# Side-chain replacements in a minibinder against a Sutterella KTSC domain-containing protein

The binder covers a small patch on a KTSC domain-containing protein from Sutterella, where an acidic stretch of helix runs into a loop bearing a tyrosine and a valine. The starting design, a 66-residue minibinder, meets this patch with its second and third helices.

Target sequence: MNRKPIHRGGILSAGYDPTRRWLDVEFDTHRVLRCENVGPEAASSFLRSASPFGYWKDEIEENYVVREISRAESEKERPIEKKGVDALKALFGE

Starting binder sequence: SDLANLSPSDKMFLIRLAEKYIEKYPSEAEAVQPAIAEIKFYAKSKRSEKAMKRFVKKYLAIKMNQ

This is the structural model for those sequences.
């Protein structure tokens, strides 16, 4: 997903994936938190908020599963097919 | 603001609540939503509501991630 710059309240950027229902939030510590099963209305309200850190604390963090993810994982736009690489190795590994 | 303020009876209620939704939903992310909704009706204050949500989320995380 693409994250939009915020640079307010200790949040550097945030983005939403409507297919996977992930809301990713990057903090000024460079930690990225993924909020799972977030509806599009809640994600839109967060992204439009004049006080995004306050909204996150009050409406997102407590109400959803939140996981820390790696920076590399957070920058992926599409799944990388690791199975395809392993399958090719099996085909040629004689 | 802290989990130490939950009574033993509140903890037992929250465990029974969480177990109900563990049985109904295949994932932690899905089970959390209805549990949070019931806590909003059960809790008597914003402070206790927050503590109860944190307790149930920890319980679900432990139970549903094996």
């Amino acid at each position: 997903m693409n994250r939009k710059p915020i640079h307010r309240g200790g949040i550097l950027s945030a983005g939403y994936d409507p297919t996977r229902r992930w809301l990713d939030v990057e903090f000024d510590t460079h930690r990225v938190l993924r909020c799972e099963n977030v509806g599009p209305e809640a994600a839109s309200s967060f992204l439009r908020s004049a006080s995004p850190f306050g909204y996150w604390k009050d409406e997102i963090e407590e109400n959803y599963v939140v996981r820390e993810i790696s920076r590399a994982e957070s920058e992926k736009e599409r799944p990388i097919e690791k199975k395809g690489v392993d399958a090719l190795k099996a085909l040629f590994g004689e | 603001s802290d989990l130490a303020n939950l009574s033993p009876s509140d903890k037992m209620f929250l465990i029974r609540l969480a177990e109900k939704y563990i049985e109904k939903y295949p994932s932690e992310a899905e089970a959390v939503q209805p549990a949070i909704a019931e806590i909003k009706f059960y809790a008597k204050s914003k402070r206790s509501e927050k503590a109860m949500k944190r307790f149930v989320k920890k319980y679900l995380a432990i139970k549903m991630n094996q």

All structures and outcomes here are computational predictions, and none has been confirmed by experiment. Each design is made from, and compared with, the best design so far. Replacements are always in the binder.

## 1. E28A and I36M

Binder E28 rests against target V65, and binder I36 against target N63. The double replacement is classified as affinity-neutral by prediction, and the starting design is retained.

A28 only grazes V65, while M36 keeps the N63 contact. The pose shifts: binder K53 replaces K50 in lying against target E62, and binder E49 comes near that like-charged residue. Gains and losses may cancel.

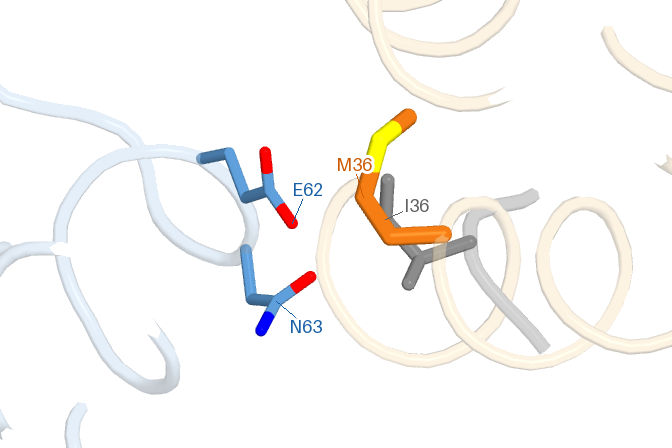
I36M near target E62 and N63, with the old side chain gray, the new one orange and target residues blue. Throughout, dashed lines are the polar contacts of just the one model drawn; the text counts only contacts that most of the models share.

## 2. Q33T and K58L

Binder Q33 hydrogen-bonds to the backbone of target N63 and lies against Y64, whereas K58 has no stable contact. Together, the replacements produce a predicted gain in binding, and both are carried forward.

T33 lightly brushes target N37 and Y64, and L58 makes no lasting contact. A shorter side chain at 33 may let the helix settle closer, but neither replacement is tested alone.

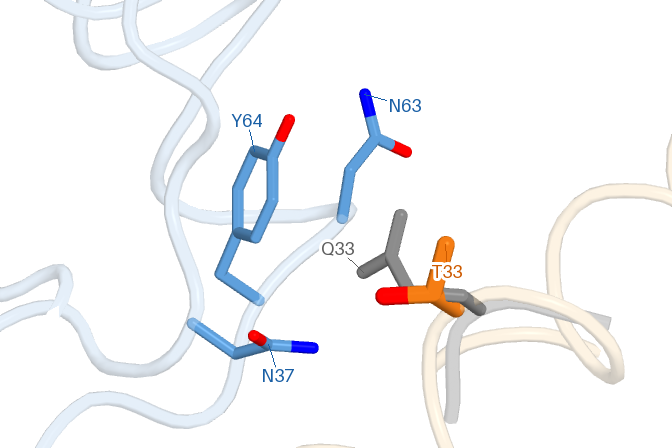
Q33T with target N37, N63 and Y64.

## 3. K57R

Binder K57 hydrogen-bonds to the backbone of target E61 and Y64. In the model, the K57R variant looks like a far worse binder than the best design so far, and it is discarded.

No reliable pose emerges. Arginine preserves the charge, so the site probably depends on shape, with lysine's compact ammonium group fitting between the backbone carbonyls better than a broad guanidinium.

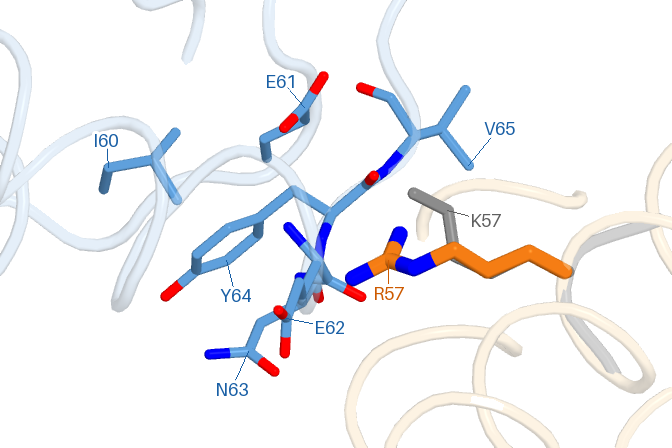
K57R laid onto the earlier pose, beside target I60 through V65.

## 4. A29E and Y42F

Binder A29 sits against target E36 and V65, while loop residue Y42 has no regular contact. Computationally, the variant binds much less favorably and is dropped.

Its placement on the target is uncertain. Glutamate at 29 would bring bulk and negative charge beside E36, a plausible cause, although Y42F may contribute.

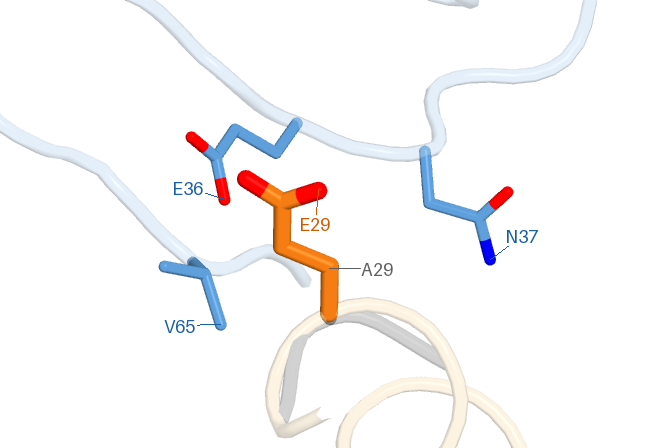
A29E laid onto the earlier pose, with target E36, N37 and V65.

## 5. F41M and E49K

Neither F41 in binder helix 2 nor E49 in helix 3 consistently touches the target. The pair is expected to leave the binder better able to bind, and it joins the best design so far.

M41 and K49 also lack stable contacts, so any explanation is indirect. Reversing the charge at 49 may suit the acidic surface around target E62, but its effect cannot be separated from that of F41M.

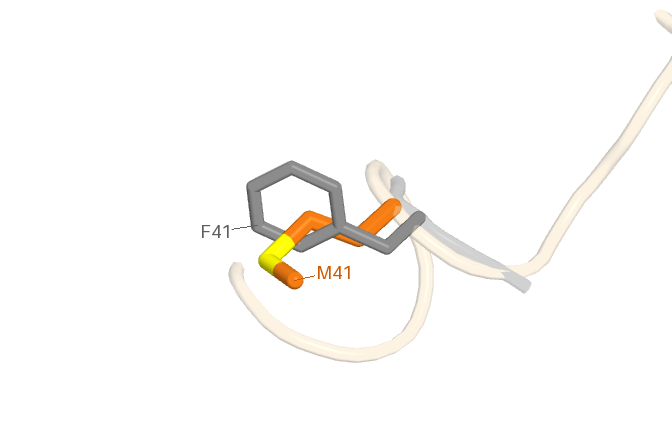
F41M, with the old binder laid onto the new pose and no target residue near enough to draw.

## 6. A29K

Binder A29 contacts target E36 and V65, and its backbone now hydrogen-bonds to N37. A29K is predicted to be strongly affinity-reducing, so alanine stays.

K29 keeps these interactions and also leans on N37, but binder K53 loses its hydrogen bond to target N63. Even a charge complementary to E36 does not help, suggesting that a long side chain here disturbs the seating of the binder.

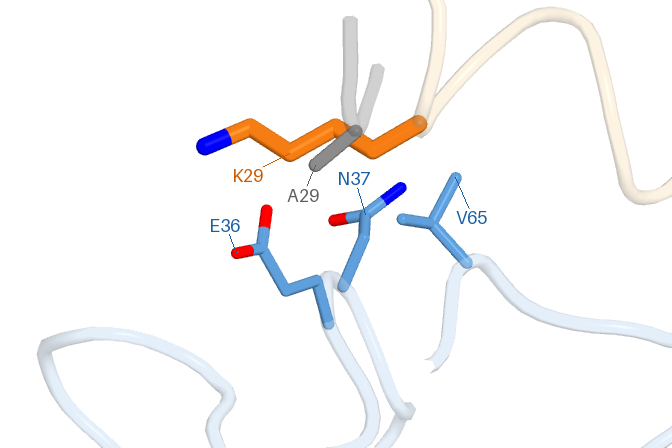
A29K with target E36, N37 and V65.

## 7. K11W and Q66F

Binder K11, in helix 1, and the terminal Q66 have no persistent target contacts. Introducing both aromatics produces a large computed loss in binding, and neither is kept.

The model cannot place this variant with confidence. Lost contacts do not explain the result, though the new hydrophobic groups might favor competing arrangements.

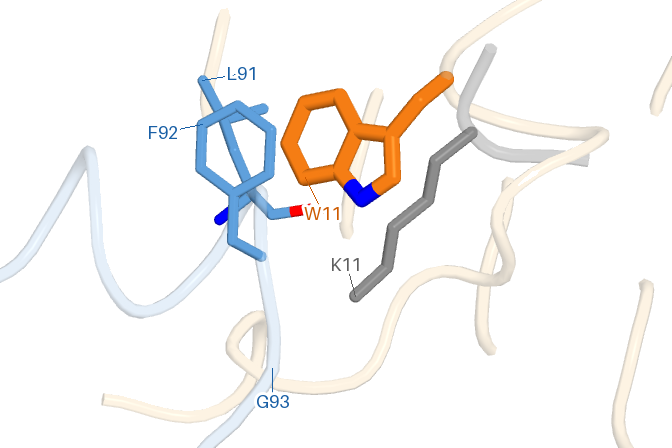
K11W laid onto the earlier pose, near target L91, F92 and G93.

## 8. A29S and T33Q

Binder A29 lies against target E36 and V65, and T33 now hydrogen-bonds to target N37. The modelled variant looks like a worse binder and is set aside.

S29 retains alanine's contacts. Q33 recovers its original interactions with the N63 backbone and Y64, but gives up the N37 bond, and binder V32 loses touch with Y64. This is consistent with a preference for threonine at 33, although serine may share the cost.

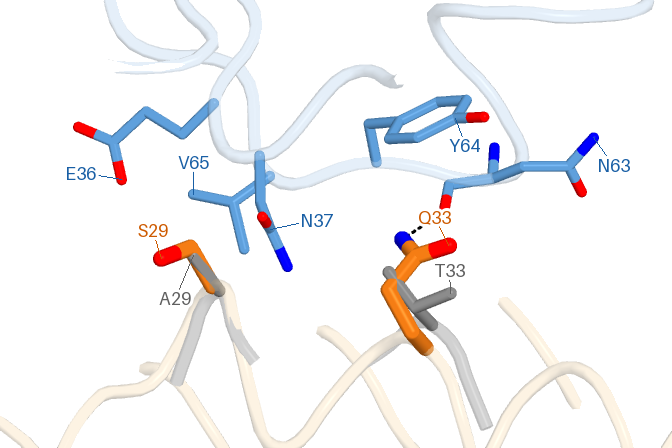
A29S and T33Q with target E36, N37, N63, Y64 and V65.

## 9. T33I

Binder T33 forms a hydrogen bond with target N37. Computationally, the binder carrying T33I compares very unfavorably with the best design so far, and threonine is retained.

No dependable pose is found. Isoleucine is β-branched like threonine, but larger and without a hydroxyl, so this position probably needs a small polar group facing N37.

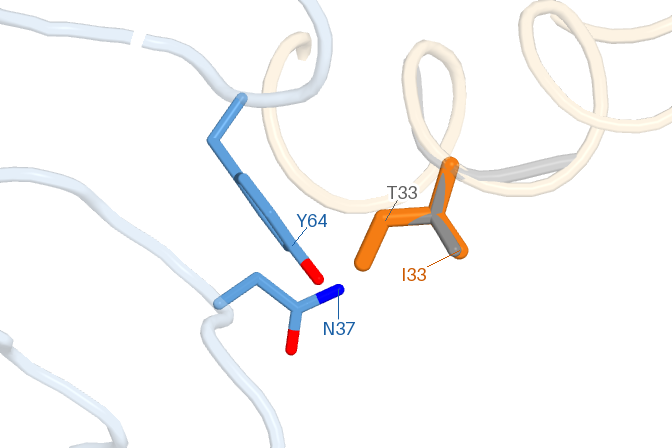
T33I laid onto the earlier pose, with target N37 and Y64.

## 10. L3F and I62A

Binder L3, in a loop, and I62, in helix 3, make no sustained target contact. These replacements are expected to leave the binder less able to bind and are not adopted.

Neither new residue engages the target, yet the interface rearranges. Binder T33 and K40 gain hydrogen bonds to target N63, the former through its backbone, while the A29–V65, K50–E62 and K53–N63 binder–target contacts disappear. Altered packing within the binder may be responsible.

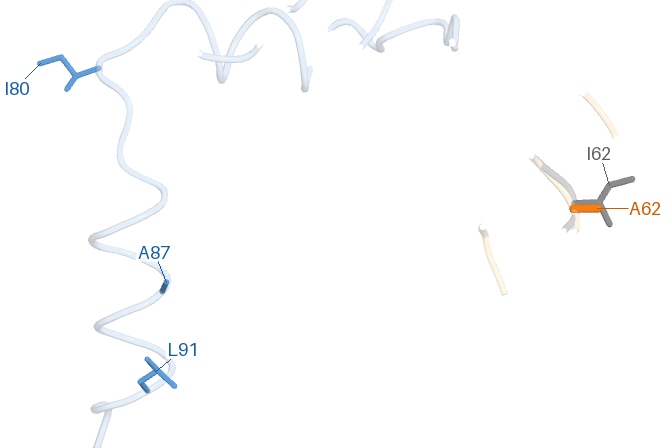
I62A near target I80, A87 and L91.

## 11. E28K and F55Y

Binder E28 lies against target V65, while F55 has no stable contact. The predicted classification is strongly affinity-reducing, and the pair is discarded.

The binding pose becomes uncertain. Design 1 tolerates alanine at 28, so losing glutamate alone seems an insufficient explanation. The added lysine, or a tyrosine hydroxyl that disturbs the binder's fold, could be the cause.

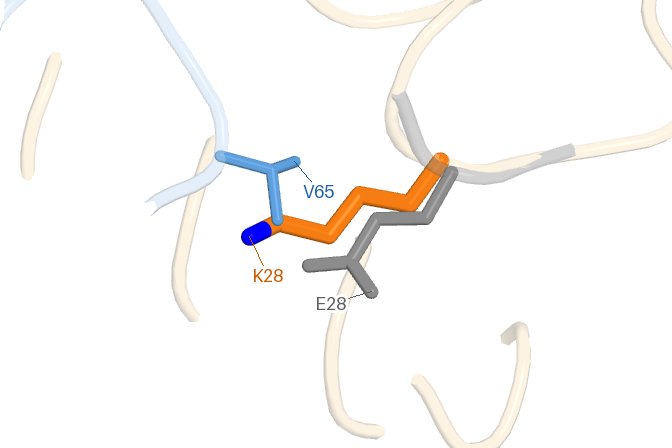
E28K laid onto the earlier pose, beside target V65.

## 12. Q66I

Q66, the binder's last residue, makes no regular contact with the target. Introduced alone, Q66I produces a predicted loss in binding, so glutamine remains.

I66 forms no lasting contact either, and the interface offers no explanation for the loss.

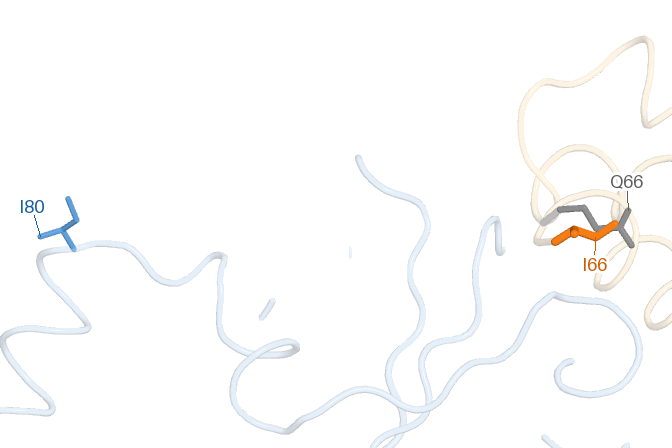
Q66I near target I80.

## 13. P34A

Binder P34 lies in helix 2, directly after T33, without a stable target contact. The P34A variant looks like a better binder in the prediction and becomes the best design so far.

A34 does not engage the target either. Proline lacks a backbone amide hydrogen and tends to bend helices, so alanine may steady the segment that presents V32, T33 and I36.

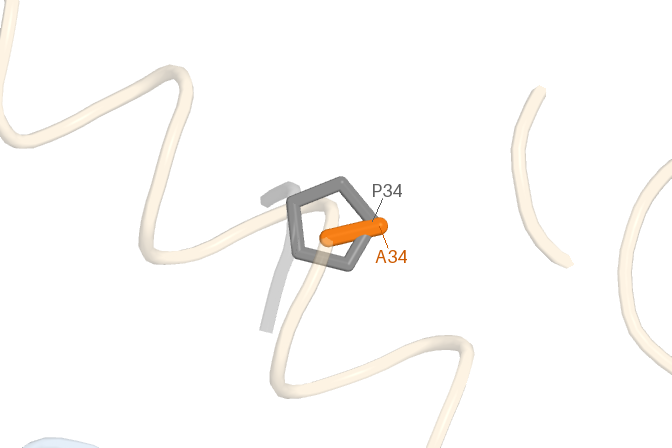
P34A, with no target residue near enough to draw.

## 14. I36Y and K40S

Binder I36 rests on target N63, which binder K40 only skims. Computationally, the double variant binds far less favorably and is not pursued.

It has no well-defined pose. Since methionine at 36 is tolerated in design 1, tyrosine's rigid ring may be too bulky, although removing a positive charge at 40 could also matter.

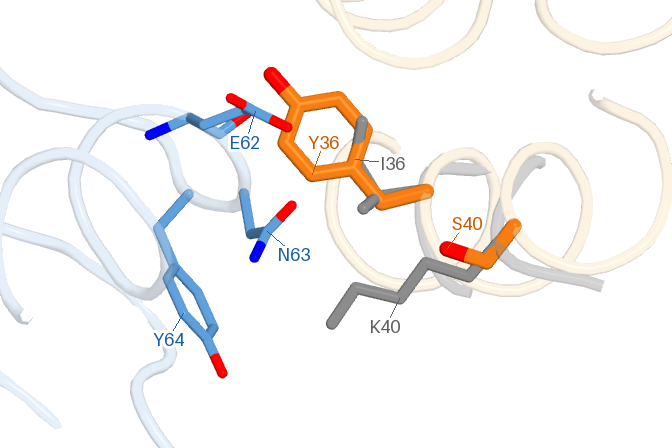
I36Y and K40S laid onto the earlier pose, with target E62, N63 and Y64.

## 15. E28G and E30Y

Binder E28 contacts target V65, and E30 lightly touches target N37. The pair is expected to leave the binder much less able to bind, and both glutamates stay.

The model settles on no trustworthy pose. Glycine may loosen helix 2 and tyrosine may crowd N37, but these effects are not separated.

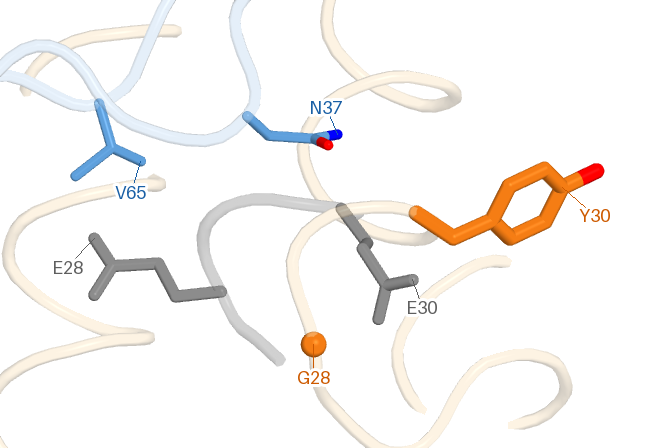
E28G and E30Y laid onto the earlier pose, with target N37 and V65.

## 16. K50R and K57Q

Binder K50 lies along target E62, and K57 hydrogen-bonds to the backbone of target E61 and Y64. The variant is predicted to be strongly affinity-reducing and is dropped.

Its position on the target is unresolved. Glutamine is shorter than lysine and uncharged, so, taken with design 3, the result suggests a specific need for lysine at 57. K50R may add to the loss.

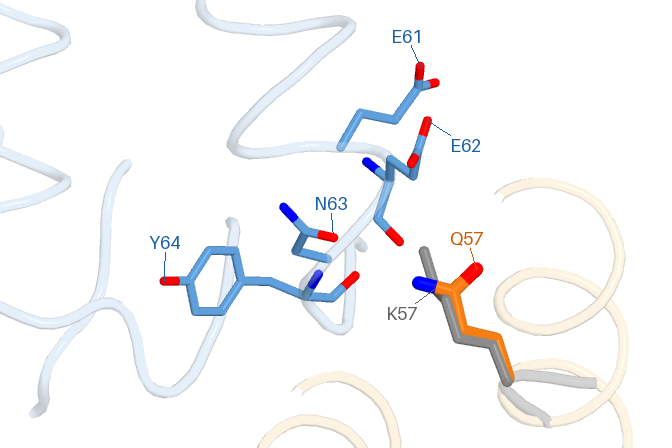
K57Q laid onto the earlier pose, with target E61, E62, N63 and Y64.

## The final design and what the target favors

The best overall is design 13, which carries Q33T, P34A, F41M, E49K and K58L. It is predicted to bind far better than the starting design, with a confidently modelled interface.

Final binder sequence: SDLANLSPSDKMFLIRLAEKYIEKYPSEAEAVTAAIAEIKMYAKSKRSKKAMKRFVKLYLAIKMNQ

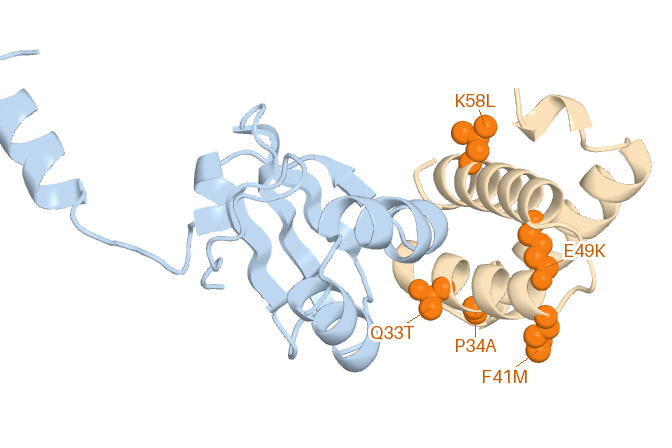
The final complex, with the target pale blue, the binder pale orange and side chains that differ from the start as orange spheres.

The predictions favor lysines on binder helix 3 facing the target's acidic helix end. K57 bonds to the backbone of E61 and Y64, K53 forms a salt bridge with E62 and a hydrogen bond with N63, and K50 lies against E62.

On helix 2, they favor compact side chains: alanine at 29 against target E36 and V65, threonine at 33 bonding to N37, valine at 32 against Y64 and V65, and an aliphatic residue at 36 over N63. Binder E28 also covers V65, though it appears less essential. Alanine is preferred to proline at 34, probably for its effect on the helix.

The clearest replacements to avoid are lysine at 29, isoleucine at 33 and arginine at 57, each predicted to be very costly on its own. Designs adding aromatic or hydrophobic groups at the binder's terminus also fare worse, and every design that introduces an aromatic residue loses predicted binding, although always alongside a second replacement.